# Side-chain swaps in a minibinder against an LTD domain-containing protein

The target is an LTD domain-containing protein from a Deltaproteobacteria bacterium.

Target sequence: MAVLAGCERAPLPLECEQIPSGAIAVTEVRGPQSGADTWGQWIEIANTTQESLGLAGLVLEIYKLDGSGRHQMVVRDHDARLDPGEYYVLGRFPPDSPPPHVDWGFEDDFSGDIYTDAVLEVRSCQQLLDRVVWRNLPSEGSLSYDGRLQPDAALNDDDANWCNDRTPSESDGGTQAGLPGTPKEANHPCE

Starting binder sequence: NQDEDEEYDRLFRFYLGRLLRQLRRAGDPNGPESQRIRRRIAKVLRQRRKHLQRRLARQRAQQ

Predicted structure:
Amino acid sequence: MAVLAGCERAPLPLECEQIPSGAIAVTEVRGPQSGADTWGQWIEIANTTQESLGLAGLVLEIYKLDGSGRHQMVVRDHDARLDPGEYYVLGRFPPDSPPPHVDWGFEDDFSGDIYTDAVLEVRSCQQLLDRVVWRNLPSEGSLSYDGRLQPDAALNDDDANWCNDRTPSESDGGTQAGLPGTPKEANHPCE
Amino acid sequence: NQDEDEEYDRLFRFYLGRLLRQLRRAGDPNGPESQRIRRRIAKVLRQRRKHLQRRLARQRAQQ
């Protein structure tokens, strides 16, 4: 008996890990920025558990509030892991050589701008892990889950726990453009 | 290409510098916070090695 993997684009060789709902939470979304920008667009997730998680085959699906414009951004790094207390950044860059603040480039899957009003769903092995909804994504700064709170897939459903992180870069002689956010680290407090 | 490589180098220096400052500020050099920061540094260095390998391959293809 021959078994054929008949999925579109055959992503099934990326063996997904069973991850419980709520084990991964979205913590930061950086959309298109007004003016010059060296940091790009990205989405940050956090491991909310005390166990190391394998991220191969993880799917982030973005769509507009009316359900249109669906794109799936897939982590295709077979070796991707997310340890407890750590963050993982998916950015609109090529997958093979993302900049240092980005762990995985999703540009081959979705090359457009992150929508200003959107739903984002995170799935592994088709299990929904987290779902966030935003409106009016900032064009200066990043939409950030309050850094005083532990990452949590239920608490990040509450708009009151999010803010626009407009924290300036630490001084570096003025060589980067745009507000950097907190990629790969805990967010700043919202106040 | 050359502009993109220079931008990568600036981001690398900035981000590595940020991580090294965080490591110095961590209270216990053998504690879990310091270990997390060192893992991030190792990851950034691995990403940089891959980037430099691609840069070299591009330069050879353009000769």
């Amino acid at each position: 008996m021959a078994v054929l993997a008949g999925c579109e684009r055959a992503p099934l060789p990326l063996e997904c890990e069973q991850i419980p709902s709520g084990a991964i939470a979205v913590t930061e979304v950086r959309g298109p920025q007004s003016g010059a920008d060296t940091w790009g667009q990205w989405i940050e997730i956090a491991n909310t558990t005390q166990e190391s998680l394998g991220l191969a085959g993880l799917v982030l699906e973005i769509y507009k509030l009316d359900g249109s414009g669906r794109h799936q951004m897939v982590v295709r790094d077979h070796d991707a892991r997310l340890d407890p207390g750590e963050y993982y950044v998916l950015g609109r860059f090529p997958p093979d050589s993302p900049p240092p603040h980005v762990d995985w480039g999703f540009e081959d899957d979705f090359s457009g701008d992150i929508y200003t009003d959107a739903v984002l769903e995170v799935r592994s092995c088709q299990q929904l892990l987290d779902r966030v909804v935003w409106r009016n994504l900032p064009s200066e700064g990043s939409l950030s889950y309050d850094g005083r709170l532990q990452p949590d897939a239920a608490l990040n459903d509450d708009d009151a726990n999010w803010c626009n992180d407009r924290t300036p870069s630490e001084s570096d002689g003025g060589t980067q453009a745009g507000l950097p956010g907190t990629p790969k680290e805990a967010n700043h407090p919202c106040e | 290409n050359q502009d993109e490589d220079e931008e990568y180098d600036r981001l690398f220096r900035f981000y590595l510098g940020r991580l090294l400052r965080q490591l110095r500020r961590a209270g216990d050099p053998n504690g879990p916070e310091s270990q997390r920061i060192r893992r991030r540094i190792a990851k950034v260095l691995r990403q940089r090695r891959k980037h430099l390998q691609r840069r070299l391959a591009r330069q050879r293809a353009q000769q």

All structures and outcomes here are computed predictions rather than measurements, and real binding may differ.

## Design 1

The binder receives p.Tyr8Asn in helix 1, with p.Arg39Ser and p.Gln47Arg in helix 2. Originally, Tyr8 rests on target Pro99 and Pro100, Arg39 pairs with target Glu86, and Gln47 hydrogen-bonds to target Pro99, Val102 and Lys184.

The design ranks lower than the starting sequence. The model cannot place it reliably, so its contacts are unknown.

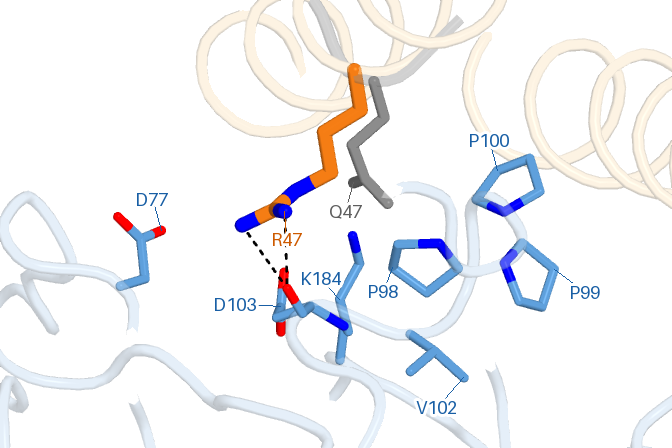
The p.Gln47Arg swap near target Pro99, Val102 and Lys184, with the old side chain gray, the new one orange and target residues blue. These views use one predicted model apiece and draw its polar contacts as dashes; a bond that most other predictions lack is treated as absent in the text.

## Design 2

Here the swaps are p.Tyr15Ala, p.Arg40Asp and p.Arg54Thr. Binder Tyr15 lies against target Pro100, His101 and Lys184, while Arg40 and Arg54 hydrogen-bond to the target backbone at Lys184 and Asp96, respectively.

These changes are predicted to diminish binding. No dependable pose emerges, though losing the tyrosine ring plausibly costs packing.

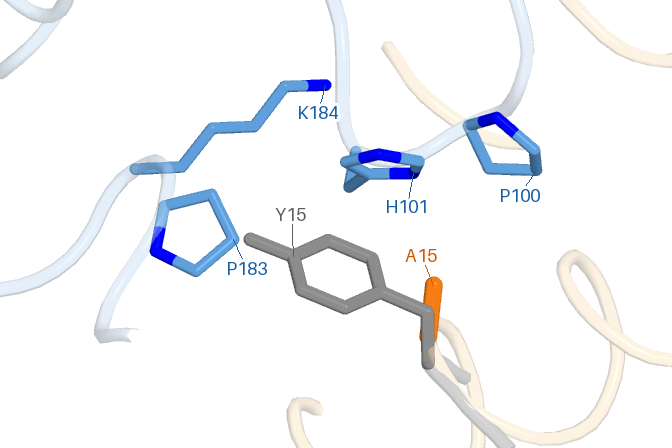
The p.Tyr15Ala swap beside target Pro100, His101, Pro183 and Lys184.

## Design 3

This design combines p.Arg10Phe, p.Gln22Arg and p.Arg40Glu. Binder Arg10 touches target Thr175, Gln22 hydrogen-bonds to target Glu185, and Arg40 meets target Lys184 and Glu185.

It ranks far higher and becomes the parent sequence. Phe10 settles against target Gln176 and Ala177, while salt bridges join Arg22 to target Glu185 and Glu40 to target Lys184. Complementing these neighboring opposite charges probably helps, although no swap is tested alone.

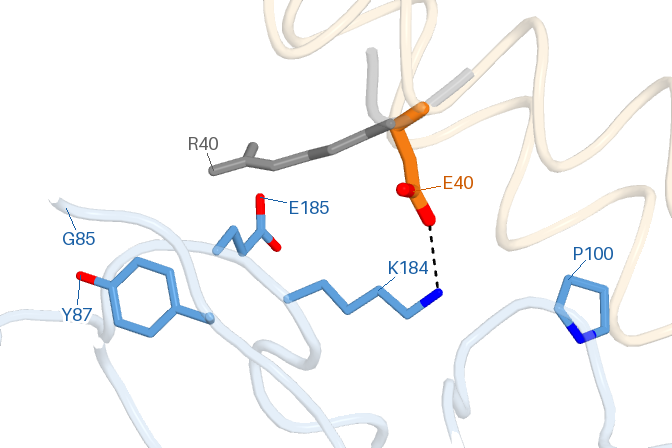
The p.Arg40Glu swap with target Lys184 and Glu185.

## Design 4

The swaps p.Arg18Lys, p.Arg39Ile and p.Glu40Ser alter binder residues that form salt bridges with target Glu185, Glu86 and Lys184, respectively. Arg18 also hydrogen-bonds to the backbone of target Gly181.

A large predicted loss follows. Lys18 keeps the salt bridge but not the backbone bond, and neither Ile39 nor Ser40 holds a lasting contact. The missing polar links are the likely cause.

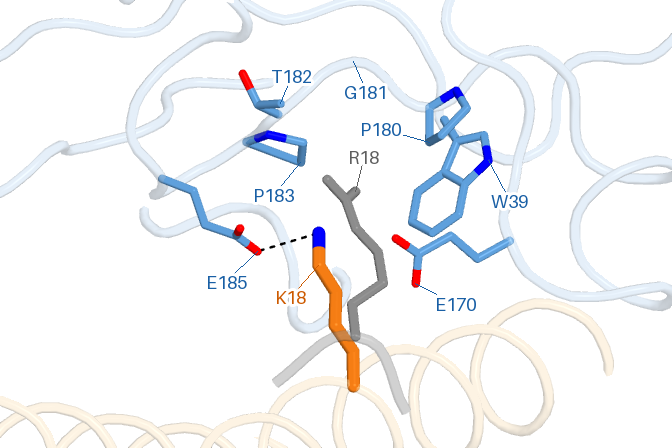
The p.Arg18Lys swap near target Gly181 and Glu185.

## Design 5

The binder takes p.Tyr8Ile, p.Arg22His and p.Lys43Phe. In the parent sequence, Tyr8 touches target Pro100, Arg22 pairs with target Glu185, and Lys43 pairs with target Asp103.

By the model, this design is much less likely to bind. Its placement is uncertain, but phenylalanine and a mostly neutral histidine would be poor partners for acidic residues.

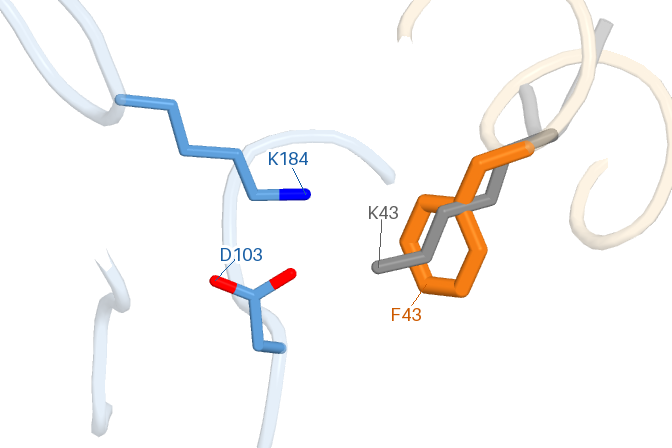
The p.Lys43Phe swap, overlaid on the parent pose, near target Asp103 and Lys184.

## Design 6

This variant carries p.Phe10Tyr, p.Arg36Tyr and p.Arg39Met. Binder Phe10 contacts target Gln176 and Ala177, and both arginines engage target Glu86.

It ranks far below the parent sequence. Tyr10 hydrogen-bonds to target Asp172 and Tyr36 to the backbone of target Lys184, while Met39 finds no stable partner. The new bonds may not offset losing the salt bridge to target Glu86.

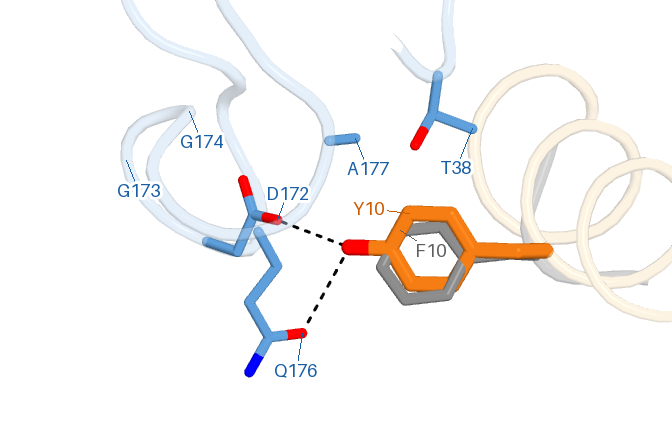
The p.Phe10Tyr swap among target Thr38, Asp172, Gln176 and Ala177.

## Design 7

Next come p.Phe10Met, p.Tyr15Ile and p.Arg54Gln. Binder Phe10 rests on target Gln176 and Ala177, Tyr15 covers target Pro100 and His101, and Arg54 only grazes target Asp96 and Ser97.

The swaps are predicted to diminish binding sharply. Met10 makes little contact, Ile15 meets target Trp39 and His101 but leaves Pro100, and Gln54 bonds to the backbone of target Asp96. Binder Leu11 also loses much of its earlier packing, suggesting that helix 1 sits less well.

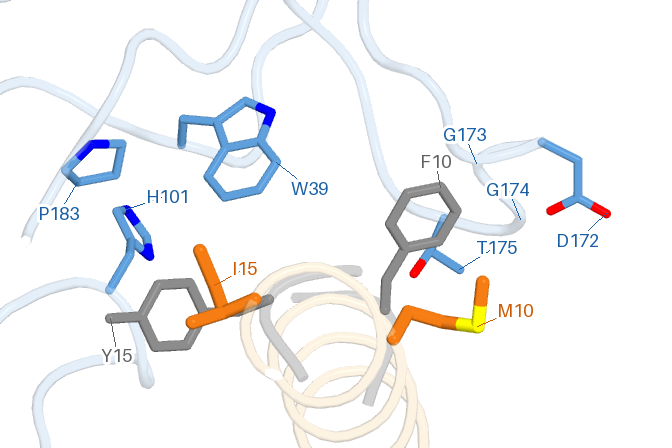
The p.Tyr15Ile and p.Phe10Met swaps with target Trp39, His101, Gly174 and Thr175.

## Design 8

The swaps are p.Phe10Leu, p.Arg25Met and p.Lys43Arg. Binder Phe10 contacts target Gln176 and Ala177, Arg25 has no steady partner, and Lys43 pairs with target Asp103 near the like-charged Lys184.

With a predicted gain, this design becomes the parent sequence. Leu10 preserves the packing and Met25 stays unengaged. Arg43 trades the salt bridge for a hydrogen bond to the backbone of target Pro100. Binder Phe14 gains contact with target Asp172 and Ala177, and Gln47 bonds to the backbone of target Pro99, so a closer overall fit may be responsible.

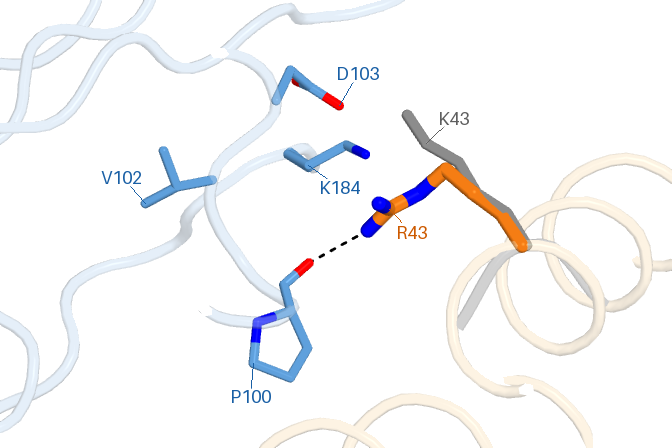
The p.Lys43Arg swap near target Pro100, Asp103 and Lys184.

## Design 9

This design introduces p.Phe12Tyr, p.Phe14Gln and p.Arg43Tyr. Binder Phe12 brushes target Pro100, whose backbone bonds to Arg43, and Phe14 nestles among target Trp39, Ser171, Asp172 and Ala177.

The model finds binding far less likely and gives no reliable pose. A polar glutamine may be a poor substitute for the ring beside target Trp39.

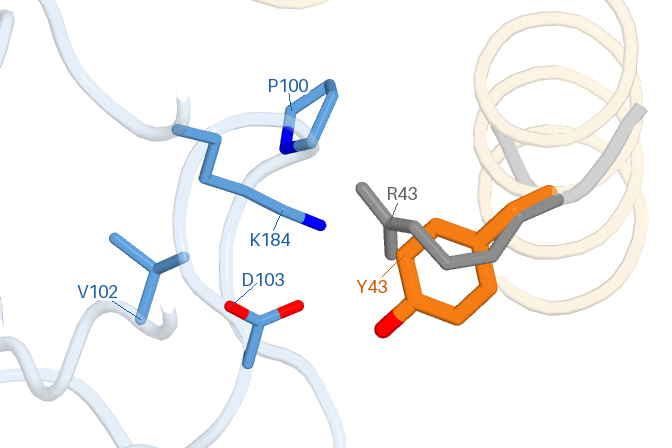
The p.Arg43Tyr swap, overlaid on the parent pose, near target Pro100 and Asp103.

## Design 10

The binder receives p.Tyr15Met, p.Glu40Arg and p.Arg43Lys. Tyr15 lies against target Trp39, Pro100 and His101, Glu40 pairs with target Lys184, and Arg43 bonds to target Pro100.

The predicted loss is large. Met15 no longer reaches target Trp39, Arg40 pairs with target Glu86 instead, and Lys43 lacks a steady contact. Undoing the earlier swaps at positions 40 and 43 may add to the cost of removing the ring.

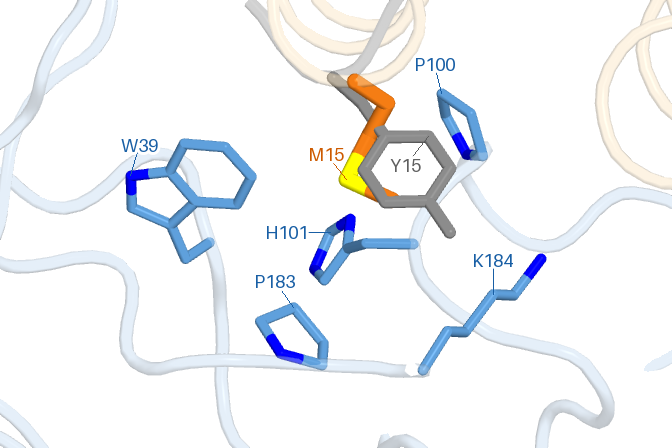
The p.Tyr15Met swap beside target Trp39, Pro100 and His101.

## Design 11

Here p.Leu11Ala accompanies p.Arg21Leu and p.Gln47Leu. Binder Leu11 fits among target Thr38, Trp39, Pro99 and His101, Arg21 pairs with target Glu170, and Gln47 bonds to the target backbone at Pro98 and Pro99.

The design ranks lower. Each new side chain only skims the target, probably because alanine is too short and leucine cannot form polar bonds. Binder Arg39 also loses its salt bridge.

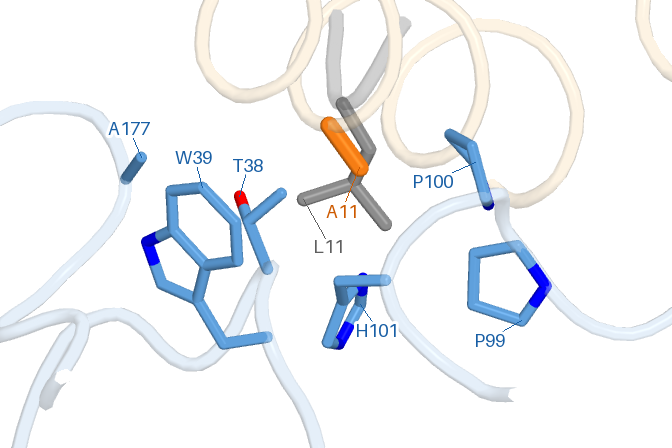
The p.Leu11Ala swap among target Thr38, Trp39, Pro99 and His101.

## Design 12

This variant combines p.Phe12Gln, p.Tyr15Arg and p.Arg18Lys. Binder Phe12 scarcely meets target Pro100, Tyr15 covers target Trp39, Pro100 and His101, and Arg18 links target Gly181 and Glu185.

Predicted binding falls steeply, and the binder cannot be placed with confidence. Losing the tyrosine's packing and the arginine's backbone bond could both contribute.

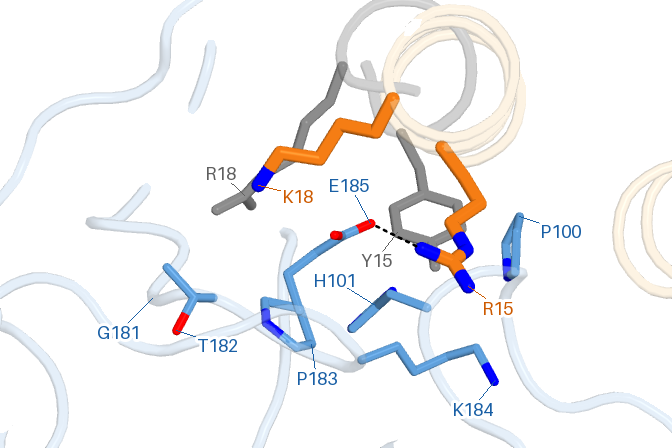
The p.Tyr15Arg and p.Arg18Lys swaps near target Pro100, His101, Gly181 and Glu185.

## Design 13

The swaps are p.Leu10Glu, p.Arg22Tyr and p.Arg39Gln. Binder Leu10 touches target Gln176 and Ala177, while Arg22 and Arg39 pair with target Glu185 and Glu86, respectively.

The design ranks much lower, with no trustworthy pose. Removing positive charges while adding a negative one probably suits this largely acidic surface poorly.

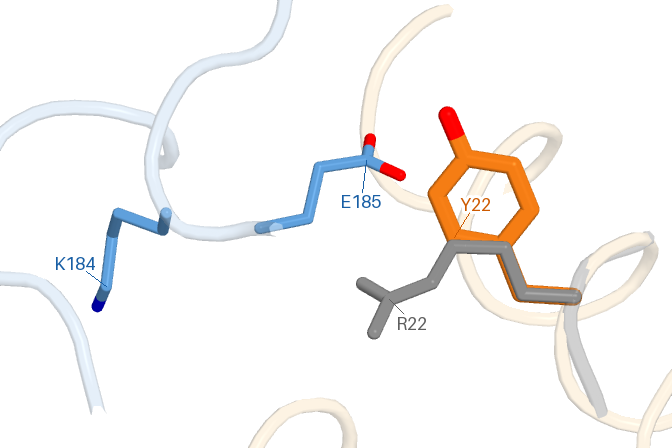
The p.Arg22Tyr swap, overlaid on the parent pose, beside target Lys184 and Glu185.

## Design 14

The binder takes p.Glu7Ile, p.Phe14Tyr and p.Arg54His. Glu7 touches target Thr38, Phe14 contacts target Trp39, Ser171, Asp172 and Ala177, and Arg54 bonds to the backbone of target Asp96.

By the model, it is less likely to bind. Ile7 still meets target Thr38 and Tyr14 keeps the ring's contacts except target Asp172, but His54 disengages. These small losses may explain the decline.

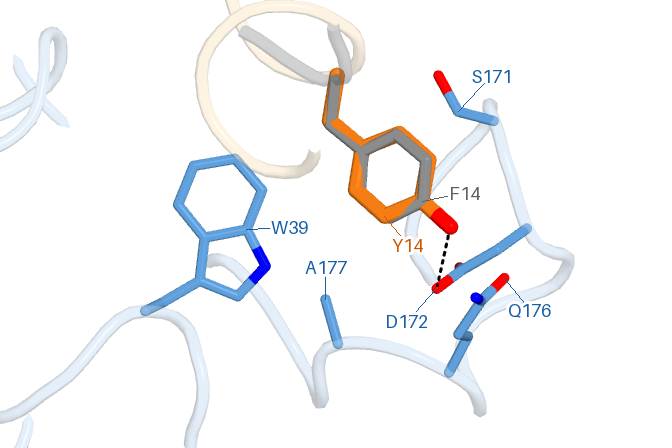
The p.Phe14Tyr swap among target Trp39, Ser171, Asp172 and Ala177.

## Design 15

Helix 1 receives p.Phe14Val, p.Tyr15Lys and p.Arg22Lys. Both original rings contact target Trp39 and nearby loops, and Arg22 pairs with target Glu185.

The result is a large predicted loss. Lys22 retains the salt bridge, but Val14 merely brushes target Gln176 and Lys15 rests only on target Pro100. Lost aromatic packing is the likeliest explanation.

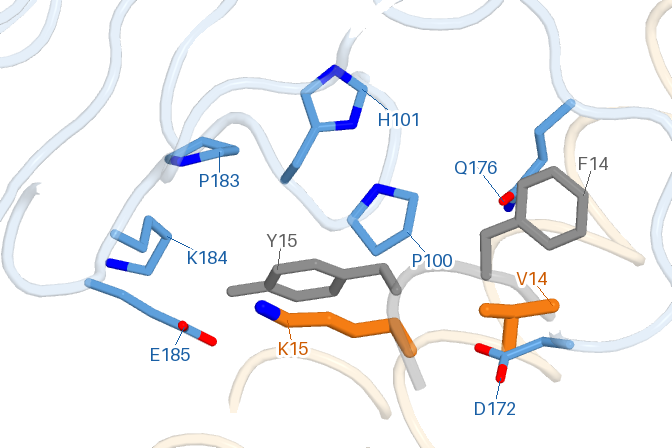
The p.Tyr15Lys and p.Phe14Val swaps near target Pro100, His101, Asp172 and Gln176.

## Design 16

This design carries p.Tyr15Lys, p.Arg22Asn and p.Gln47Met. Binder Tyr15 contacts target Trp39, Pro100 and His101, Arg22 pairs with target Glu185, and Gln47 bonds to target Pro98 and Pro99.

It ranks far lower than the parent sequence. Lys15 bonds to the backbone of target Pro183 and pairs with target Glu185, which Asn22 hardly reaches. Met47 lies against target Pro98 and Pro100. These contacts apparently cannot replace the ring and polar bonds that are lost.

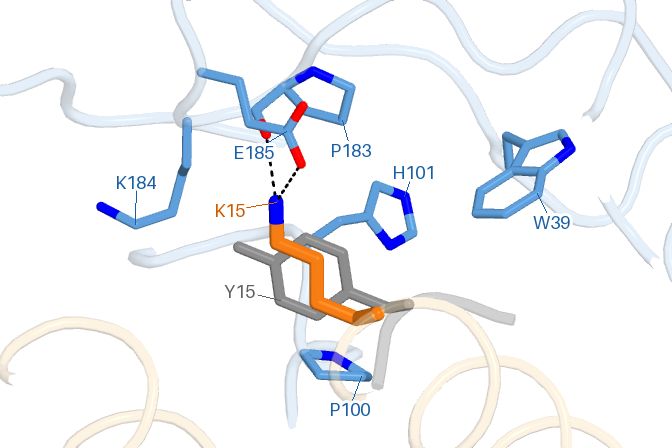
The p.Tyr15Lys swap with target Trp39, Pro183 and Glu185.

## What the predictions favor

Design 8 ranks highest overall, far above the start, and carries p.Arg10Leu, p.Gln22Arg, p.Arg25Met, p.Arg40Glu and p.Lys43Arg.

Final binder sequence: NQDEDEEYDLLFRFYLGRLLRRLRMAGDPNGPESQRIRREIARVLRQRRKHLQRRLARQRAQQ

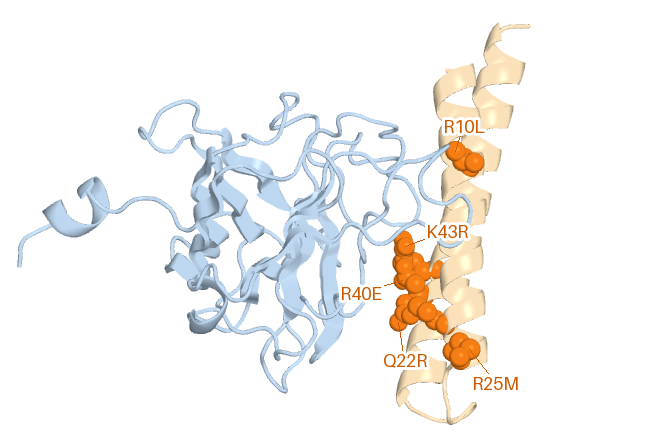
The final complex, with the target pale blue, the binder pale orange and side chains that differ from the start as orange spheres.

Because swaps always come in groups, preferences at single positions are inferences. The predictions favor a hydrophobic face on binder helix 1, with Tyr8, Leu11, Phe14 and Tyr15 covering the target loops around Trp39 and Pro99 to His101. Leucine or phenylalanine at binder position 10 extends this face to target Gln176 and Ala177.

Around it, they favor complementary charges: binder Arg18 and Arg22 for target Glu185, Arg21 for target Glu170, Arg39 for target Glu86, and Glu40 for target Lys184. On helix 2, Arg43, Gln47 and Arg54 supply long hydrogen-bond donors to the target backbone between Asp96 and Pro100.

The changes to avoid in the binder are removing the rings at positions 14 and 15, shrinking Leu11, and neutralizing the salt-bridging residues. Even lysine in place of Arg18 appears only in designs that rank far lower.